The target was the very short patch repair endonuclease from Lactobacillaceae.

Target sequence: MAYEFKTDPRTSKRMSKVHSTEGKDEVIIRKILWKNGIHYRKNYKDLPGKPDIALTKYKVAVFIDGEFWHGYDWENYKKHIESNRDYWIPKIERNMKRDQEVNAKLKEMGWTVLRFWSKQVLKNPEYYAELIMVYTRSDE

Starting nanobody, numbered sequentially along the chain: QLQLVESGGGLVQAGGSLRLSCTASGSADVMGWFRQGPGKEREFVAVIRVSDGAANYVDSVKGRFTISRDNAKNTLYLQMNSLKSEDTAVYYCAAFSQDDPIETYWGKGTRVTVSS

In silico complex, binder last:
């Protein structure tokens, strides 16, 4: 990621948190799935969008999106971007459009698409893991 | 947008029961209940898949709470038995749809107070 920023301590700290949070969110969910005996693939390249977690037996694709990169509360957050707006706004809007296209393509392929916000997963990982596992019960 | 309206909250003695209801204005693929106690984060309680009724619960309520649906009324229920003081919270209805997987829709909440 090579781009120029106005360096601001609050902006730099915010960016660092975003990247760190995304890694922890996936790990927590995968540990719960593993504890429950659910087989999964991580960062599954064979599907559109390379889902963070793929339950191939059940055709469930899981994305855990960082709020900054994927436009959480976008109309409100867009107003609060203070620096490098000409770089960030188009980039985030492209990601949001790409997410929609990926979801549609996966659904067309017969996959269940579960797309979650990273901070919400971290605040209640048990809910999101249980939501995923509800889709593992359809074969019975 | 999908609208969710909860009801059935109230004051109840420890060991008692309450049934919460949530009426949805449209369809969802998964519905559930969350709660937020005083000074606490909102936490998961139960979830149900609308198509077949498959349900999951947080461990602290297993055996005491039952989530169910009346599909004809598009209404979600939470039967809460053997209530404890730690169950005191505002209870929120939530809905999730694969058609808009980024959006979880929330009700305004209904308050449950369990007195000892």
């Amino acid at each position: 990621m090579a781009y120029e920023f106005k360096t601001d301590p609050r902006t730099s700290k915010r960016m660092s948190k975003v990247h760190s949070t995304e890694g922890k969110d996936e790990v927590i969910i995968r540990k719960i799935l593993w504890k429950n005996g659910i087989h999964y693939r991580k960062n599954y390249k064979d599907l559109p969008g390379k889902p963070d977690i793929a339950l191939t037996k059940y055709k469930v694709a899981v994305f855990i999106d960082g709020e900054f990169w994927h436009g959480y509360d976008w109309e409100n957050y867009k107003k609060h971007i203070e620096s490098n707006r000409d770089y960030w706004i188009p980039k985030i809007e492209r990601n949001m459009k790409r997410d929609q296209e990926v979801n549609a393509k996966l659904k067309e392929m017969g996959w269940t698409v579960l797309r979650f916000w990273s901070k919400q997963v971290l605040k209640n990982p048990e809910y999101y893991a249980e939501l995923i596992m509800v889709y593992t019960r359809s074969d019975e | 947008q999908l609208q969710l309206v909860e009801s059935g909250g109230g004051l109840v003695q420890a060991g008692g029961s309450l049934r919460l209801s949530c009426t949805a204005s449209g369809s969802a693929d998964v519905m559930g209940w969350f709660r937020q106690g005083p000074g606490k984060e909102r936490e998961f309680v139960a979830v149900i898949r609308v198509s077949d009724g498959a349900a999951n619960y947080v461990d602290s309520v297993k055996g005491r709470f039952t989530i169910s649906r009346d599909n004809a009324k598009n209404t979600l229920y939470l039967q809460m038995n053997s209530l404890k003081s730690e169950d005191t919270a505002v209870y929120y209805c939530a809905a999730f749809s694969q058609d808009d997987p980024i959006e979880t829709y929330w009700g305004k909440g209904t308050r449950v107070t369990v007195s000892s």

All structures were computed, and the effect of each change was inferred from the modelled interface rather than measured.

The first variant carried A54→Y + A55→E. In the starting binder, A54 rested against target R137, and the backbone of A55 hydrogen-bonded to the same arginine. The pair was predicted to be tolerated, ranking about level with the start, which remained the baseline. Y54 kept the packing and added a hydrogen bond to R137, E55 made no steady contact, and binder T104 gained a hydrogen bond to target Y127. Gains and losses may have cancelled.

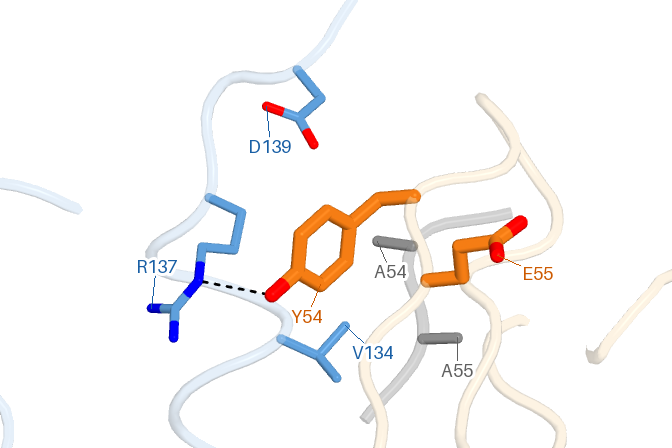
A54→Y + A55→E near target V134, R137 and D139, with old side chains in gray, new ones in orange and target residues in blue. Each close-up shows one of several predicted models, with close polar atoms joined by dashes; a bond that most other predictions lack is treated as absent in the text.

Next came R49→K + P101→N. Binder R49 lay against target V134 and Y135 and hydrogen-bonded to the V134 backbone, while P101 grazed target N103, K107, V113 and R115. Predicted affinity was far higher, and both changes entered the baseline. K49 kept the packing without the hydrogen bond, N101 brushed target W117, and binder V47 gained contact with target E130. The slimmer lysine may fit this helical surface better, although neither change was tested alone.

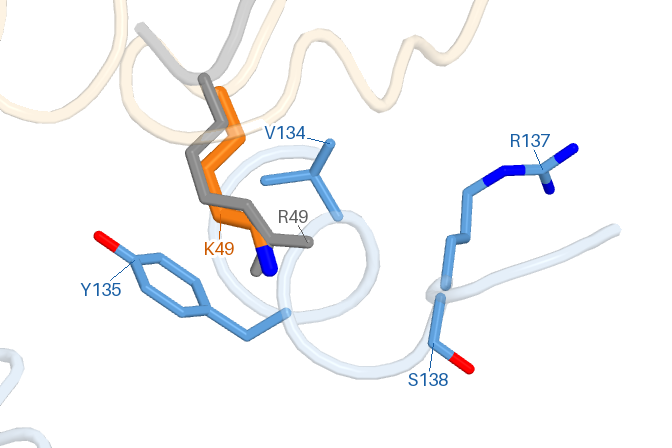
R49→K beside target V134, Y135 and R137.

In the new baseline, A54 only skimmed target V134 and R137, whereas N56 lay against target E130 and hydrogen-bonded to its side chain, its backbone and R137. Changing them together, as A54→L + N56→Q, was predicted to impair binding severely. The variant could not be placed reliably on the target. Glutamine retains the amide of asparagine, but its extra methylene may have put that group out of register with its partners.

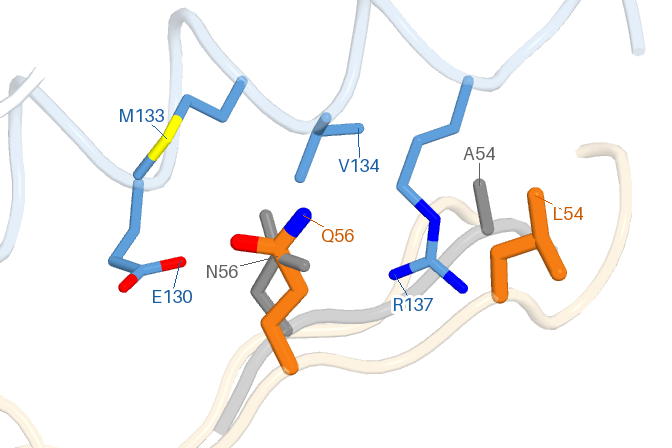
A54→L + N56→Q with target E130, M133, V134 and R137.

A55→T + N56→Y altered the same asparagine along with A55, whose backbone bonded to target R137. This variant ranked far lower than the baseline and gave no dependable binding geometry. A rigid aromatic ring probably could not reproduce the polar contacts of N56, though the β-branched threonine may also have contributed.

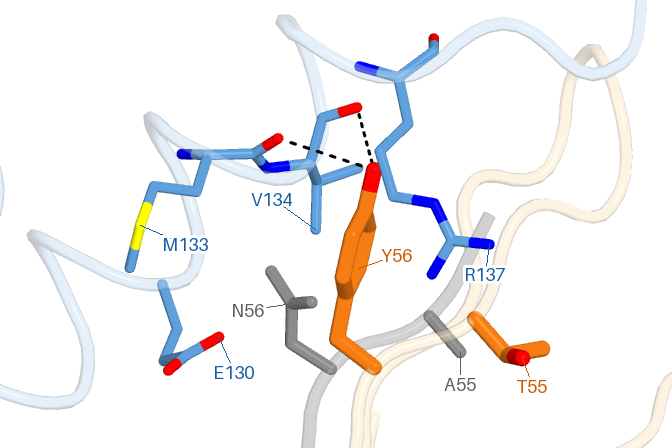
A55→T + N56→Y near target E130, V134 and R137.

V30→I + V47→E replaced two binder valines, V30 against target L131 and Y135, and V47 against target Y127 and E130. The combination was predicted to be highly damaging, and its placement was uncertain. A glutamate at position 47 would bring negative charge close to E130, making repulsion plausible, while isoleucine might crowd the hydrophobic contact at position 30.

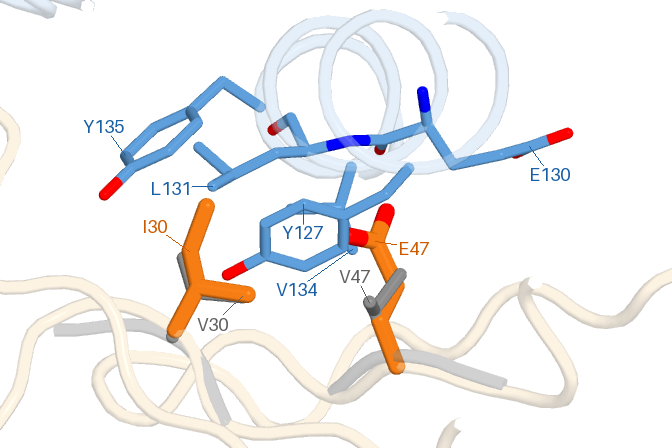
V30→I + V47→E laid onto the baseline pose, with target Y127, E130, L131 and Y135.

K49→R + A55→T restored the original arginine where K49 met target V134 and Y135, and changed the alanine whose backbone bonded to target R137. It underperformed in silico by a wide margin. R49 kept the packing and hydrogen-bonded to the backbones of V134 and R137, but T55 scarcely reached R137. Binder V47 lost contact with target E130, and binder E103 lost a hydrogen bond to target Q120. Together with the earlier R49→K variant, this suggested a preference for lysine, although threonine remained a possible cause.

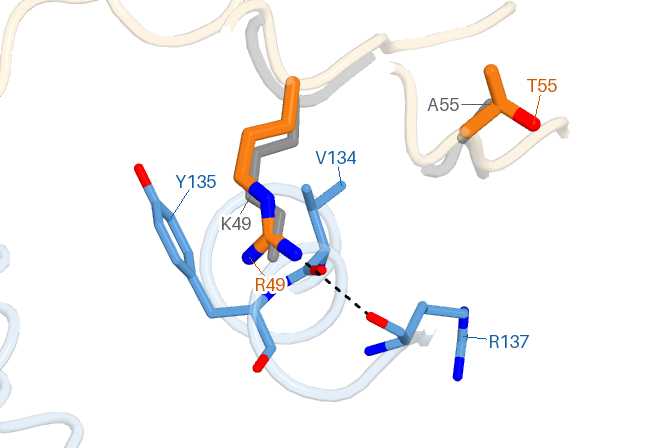
K49→R + A55→T beside target V134, Y135 and R137.

V47→M + K49→Y changed two residues facing one target helix, V47 at Y127 and E130, and K49 at V134 and Y135. Predicted affinity was much lower, and no convincing complex emerged. Both replacements were bulkier and may have kept the helix from settling against the nanobody.

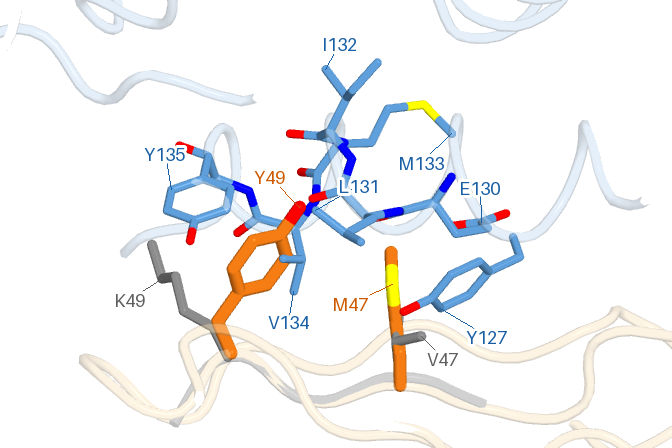
V47→M + K49→Y superimposed on the baseline pose, with target Y127, E130, V134 and Y135.

The next variant was D29→V + I102→D. Binder D29 had only glancing contact with target Y135, while I102 leaned on target R115 and bonded through its backbone to target W117. The pair was predicted to improve binding greatly and was carried forward. V29 still just grazed Y135, and D102 lightly touched R115 and W117, so direct contacts did not explain the gain. A short acidic side chain near the positive R115 may have helped electrostatically.

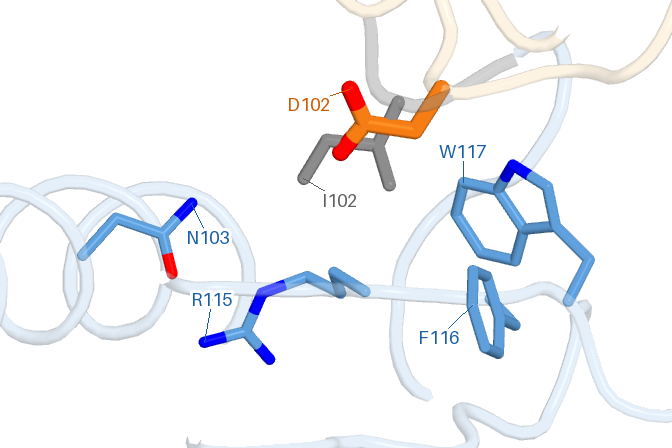
I102→D near target R115, F116 and W117.

G53→E + D102→A paired a change at a glycine lacking steady target contact with removal of the carboxylate near target R115 and W117. The variant ranked lower than the updated baseline. E53 found no lasting partner, and A102 made the same faint contacts as aspartate. Lost charge at position 102 or lost glycine flexibility could have mattered, but the contacts did not settle this.

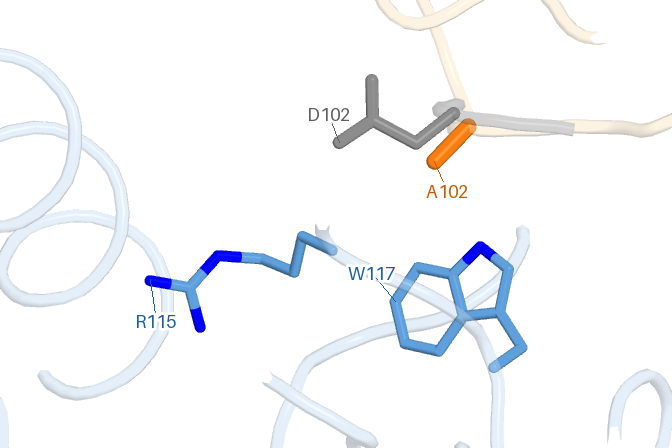
D102→A beside target R115 and W117.

In N56→Y + F96→Y, the asparagine being replaced now touched and hydrogen-bonded to target R137, and F96 nestled against target F116 and L131. These changes were predicted to be strongly damaging. Y56 contacted target E130 and R137 without a hydrogen bond, while Y96 kept its hydrophobic neighbors and bonded to the backbone of target R115. That bond may not have repaid the cost of burying a hydroxyl and losing the N56 interaction.

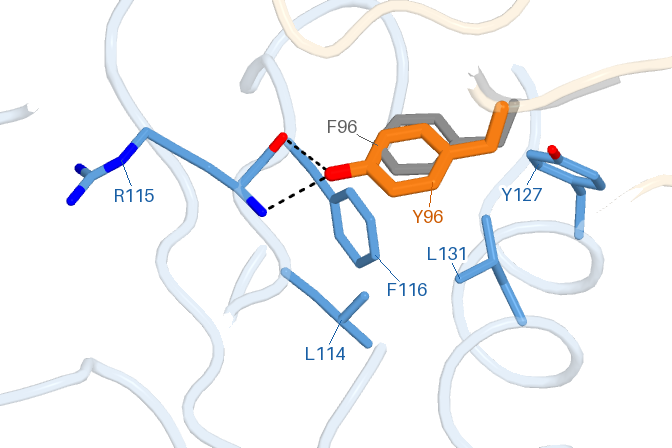
F96→Y among target R115, F116, Y127 and L131.

N56→S + F96→D put smaller residues at the same sites, facing target R137 and the F116 and L131 patch respectively. Predicted affinity fell far below the baseline, with no trustworthy pose to inspect. Exchanging an aromatic ring for a carboxylate beside nonpolar residues was a likely penalty, and serine may have been too short to reach R137.

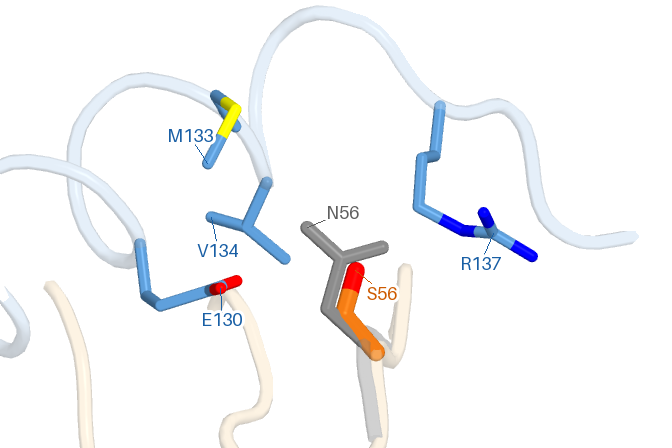
N56→S laid onto the baseline pose, with target E130, M133, V134 and R137.

D102→E + E103→Y changed neighboring binder acids. D102 lightly touched target R115 and W117, and E103 lay against target Y72 and hydrogen-bonded to it. The variant underperformed in silico. Packing nevertheless increased, with E102 against R115, Y103 against Y72 and W117, and binder W106 against target N124. The added contact apparently did not make up for the lost charge or hydrogen bond at position 103, or for the longer acid at 102.

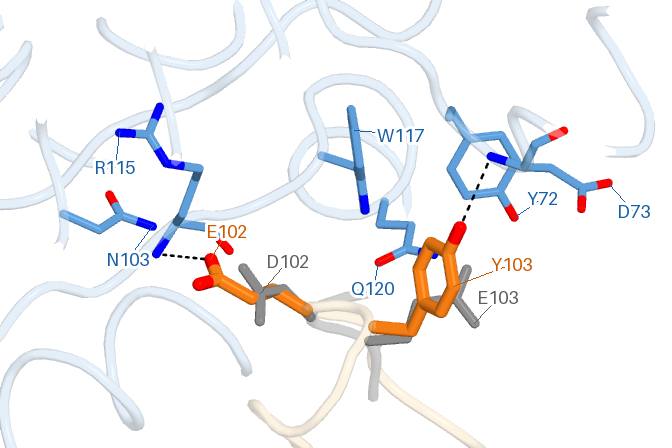
D102→E + E103→Y with target Y72, R115, W117 and Q120.

A54→G + D102→M removed a methyl group resting on target R137 and replaced the aspartate near target R115 and W117. This was predicted to impair binding. M102 lay more fully against both residues, and G54 merely skimmed target V134 and R137 through D139. Binder K49 gained a bond to the R137 backbone, but binder E103 lost its packing against target Y72. The result was consistent with aspartate suiting position 102 better than a hydrophobic residue, though glycine may also have loosened its own loop.

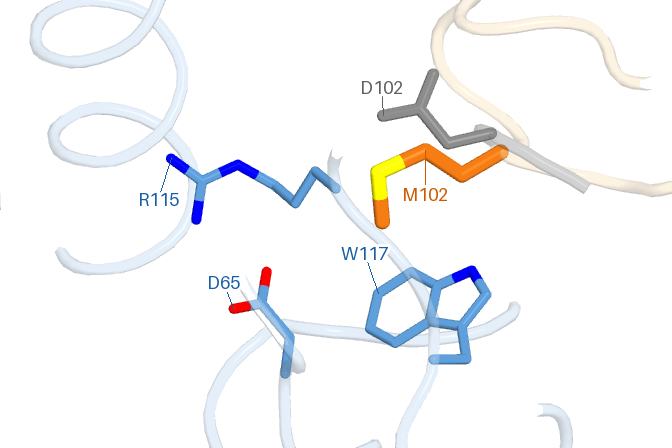
D102→M near target D65, R115 and W117.

Q98→G + N101→R involved Q98, which hydrogen-bonded to the backbone of target V113, and N101, whose backbone bonded to target W117. Predicted affinity was lower. R101 preserved the W117 bond, as a main-chain interaction allows, but G98 had no steady contact. Losing the glutamine's link to the target strand was the simplest interpretation.

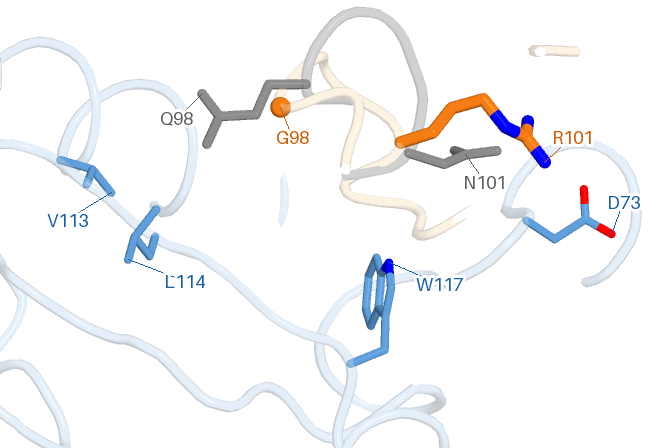
Q98→G + N101→R beside target D73, V113, L114 and W117.

N56→Y + E103→N changed the binder's hydrogen-bonding partners for target R137 and Y72. It ranked far lower. Y56 touched R137 without bonding, binder N103 bonded to target Q120 instead of Y72, and binder V47 lost contact with target E130. Every variant containing Y56 had fared much worse than its baseline, which cast suspicion on the tyrosine without isolating it.

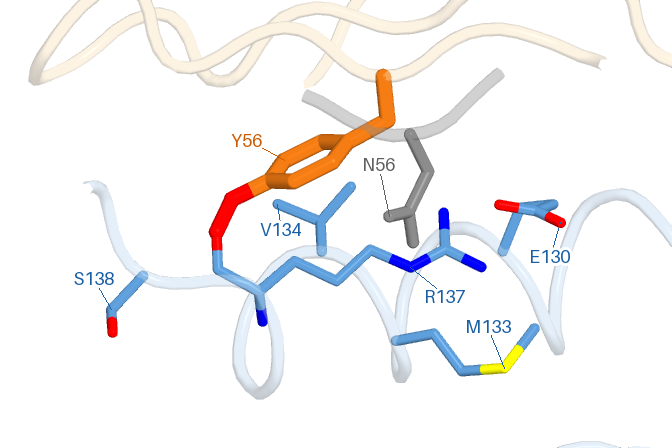
N56→Y near target E130, V134, R137 and S138.

F96→I + E103→M replaced the ring lying against target F116 and L131 and the glutamate bonded to target Y72. The pair was predicted to impair binding sharply. I96 reached only L131, and M103 just brushed target W117. Elsewhere, binder N56 and T104 lost packing against target R137 and Y127, and binder Q98 lost its bond to target V113. Such scattered losses suggested that one or both original residues helped seat the whole nanobody.

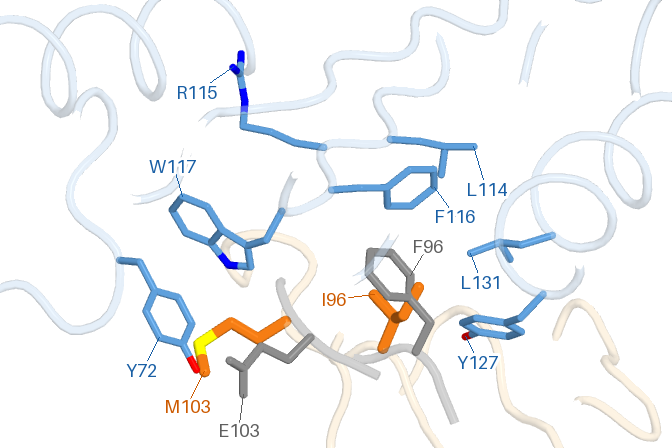
F96→I + E103→M with target Y72, F116, W117 and L131.

A55→Y + N56→R changed two residues that hydrogen-bonded to target R137, A55 doing so through its backbone. The variant was predicted to be advantageous and became the baseline. Y55 lightly touched target V134, while R56 formed a salt bridge with target E130 and stretched across target M133 and V134. Arginine probably suited this site because its aliphatic stem could cover nonpolar surface while its charged tip met the acid. Size alone was therefore unlikely to explain the earlier results at position 56.

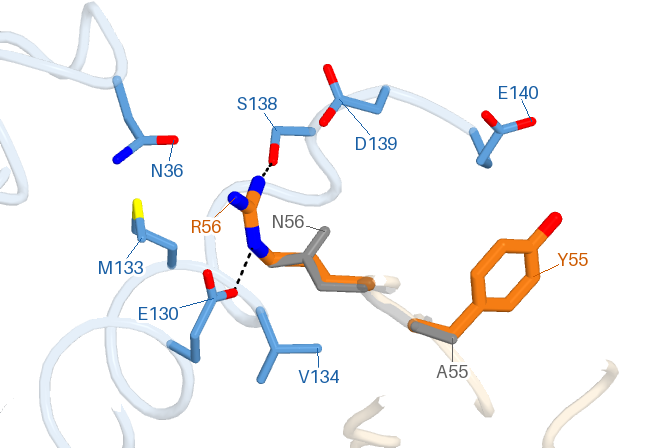
A55→Y + N56→R beside target E130, M133 and V134.

This design was the best overall and ranked far higher than the start. It carried D29→V + R49→K + A55→Y + N56→R + P101→N + I102→D, and its interface was predicted with confidence.

Final sequence: QLQLVESGGGLVQAGGSLRLSCTASGSAVVMGWFRQGPGKEREFVAVIKVSDGAYRYVDSVKGRFTISRDNAKNTLYLQMNSLKSEDTAVYYCAAFSQDDNDETYWGKGTRVTVSS

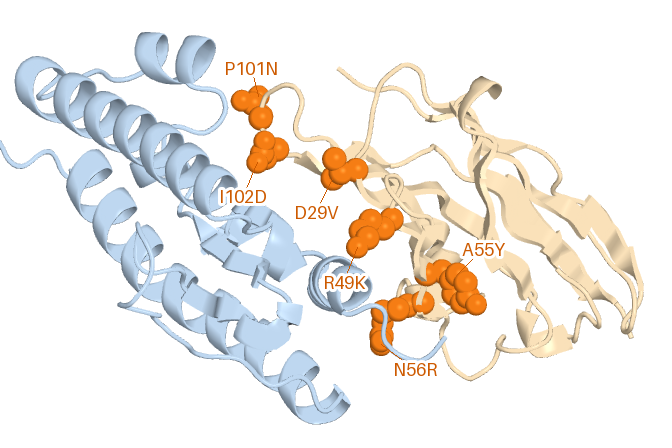
The final complex, with the target in pale blue, the binder in pale orange and side chains that differ from the start as orange spheres.

Against this target, the predictions favor a hydrophobic binder face along the helix from E126 to Y135, supplied by V30, F34, F44, V47, A94 and W106, with phenylalanine at 96 spanning target F116 and L131. They favor long, positive side chains alongside it: lysine at 49 over target V134 and Y135, and arginine at 56 paired with target E130. Polar contacts complete the modelled interface, linking binder Q98 to the target V113 backbone, the binder N101 backbone to target W117, binder E103 to target Y72, and binder T104 to target Y127 and Y128. Aspartate is favored at 102 despite its slight contact.

Because changes came in pairs, each single-position preference is an inference. With that caution, the predictions argue against acid at 47, extra bulk at 47 and 49, threonine at 55, glutamine, serine or tyrosine at 56, and replacing F96, Q98 or E103. They favor matching charge and shape over simply adding contacts, since several variants gained hydrogen bonds or packing and still ranked lower.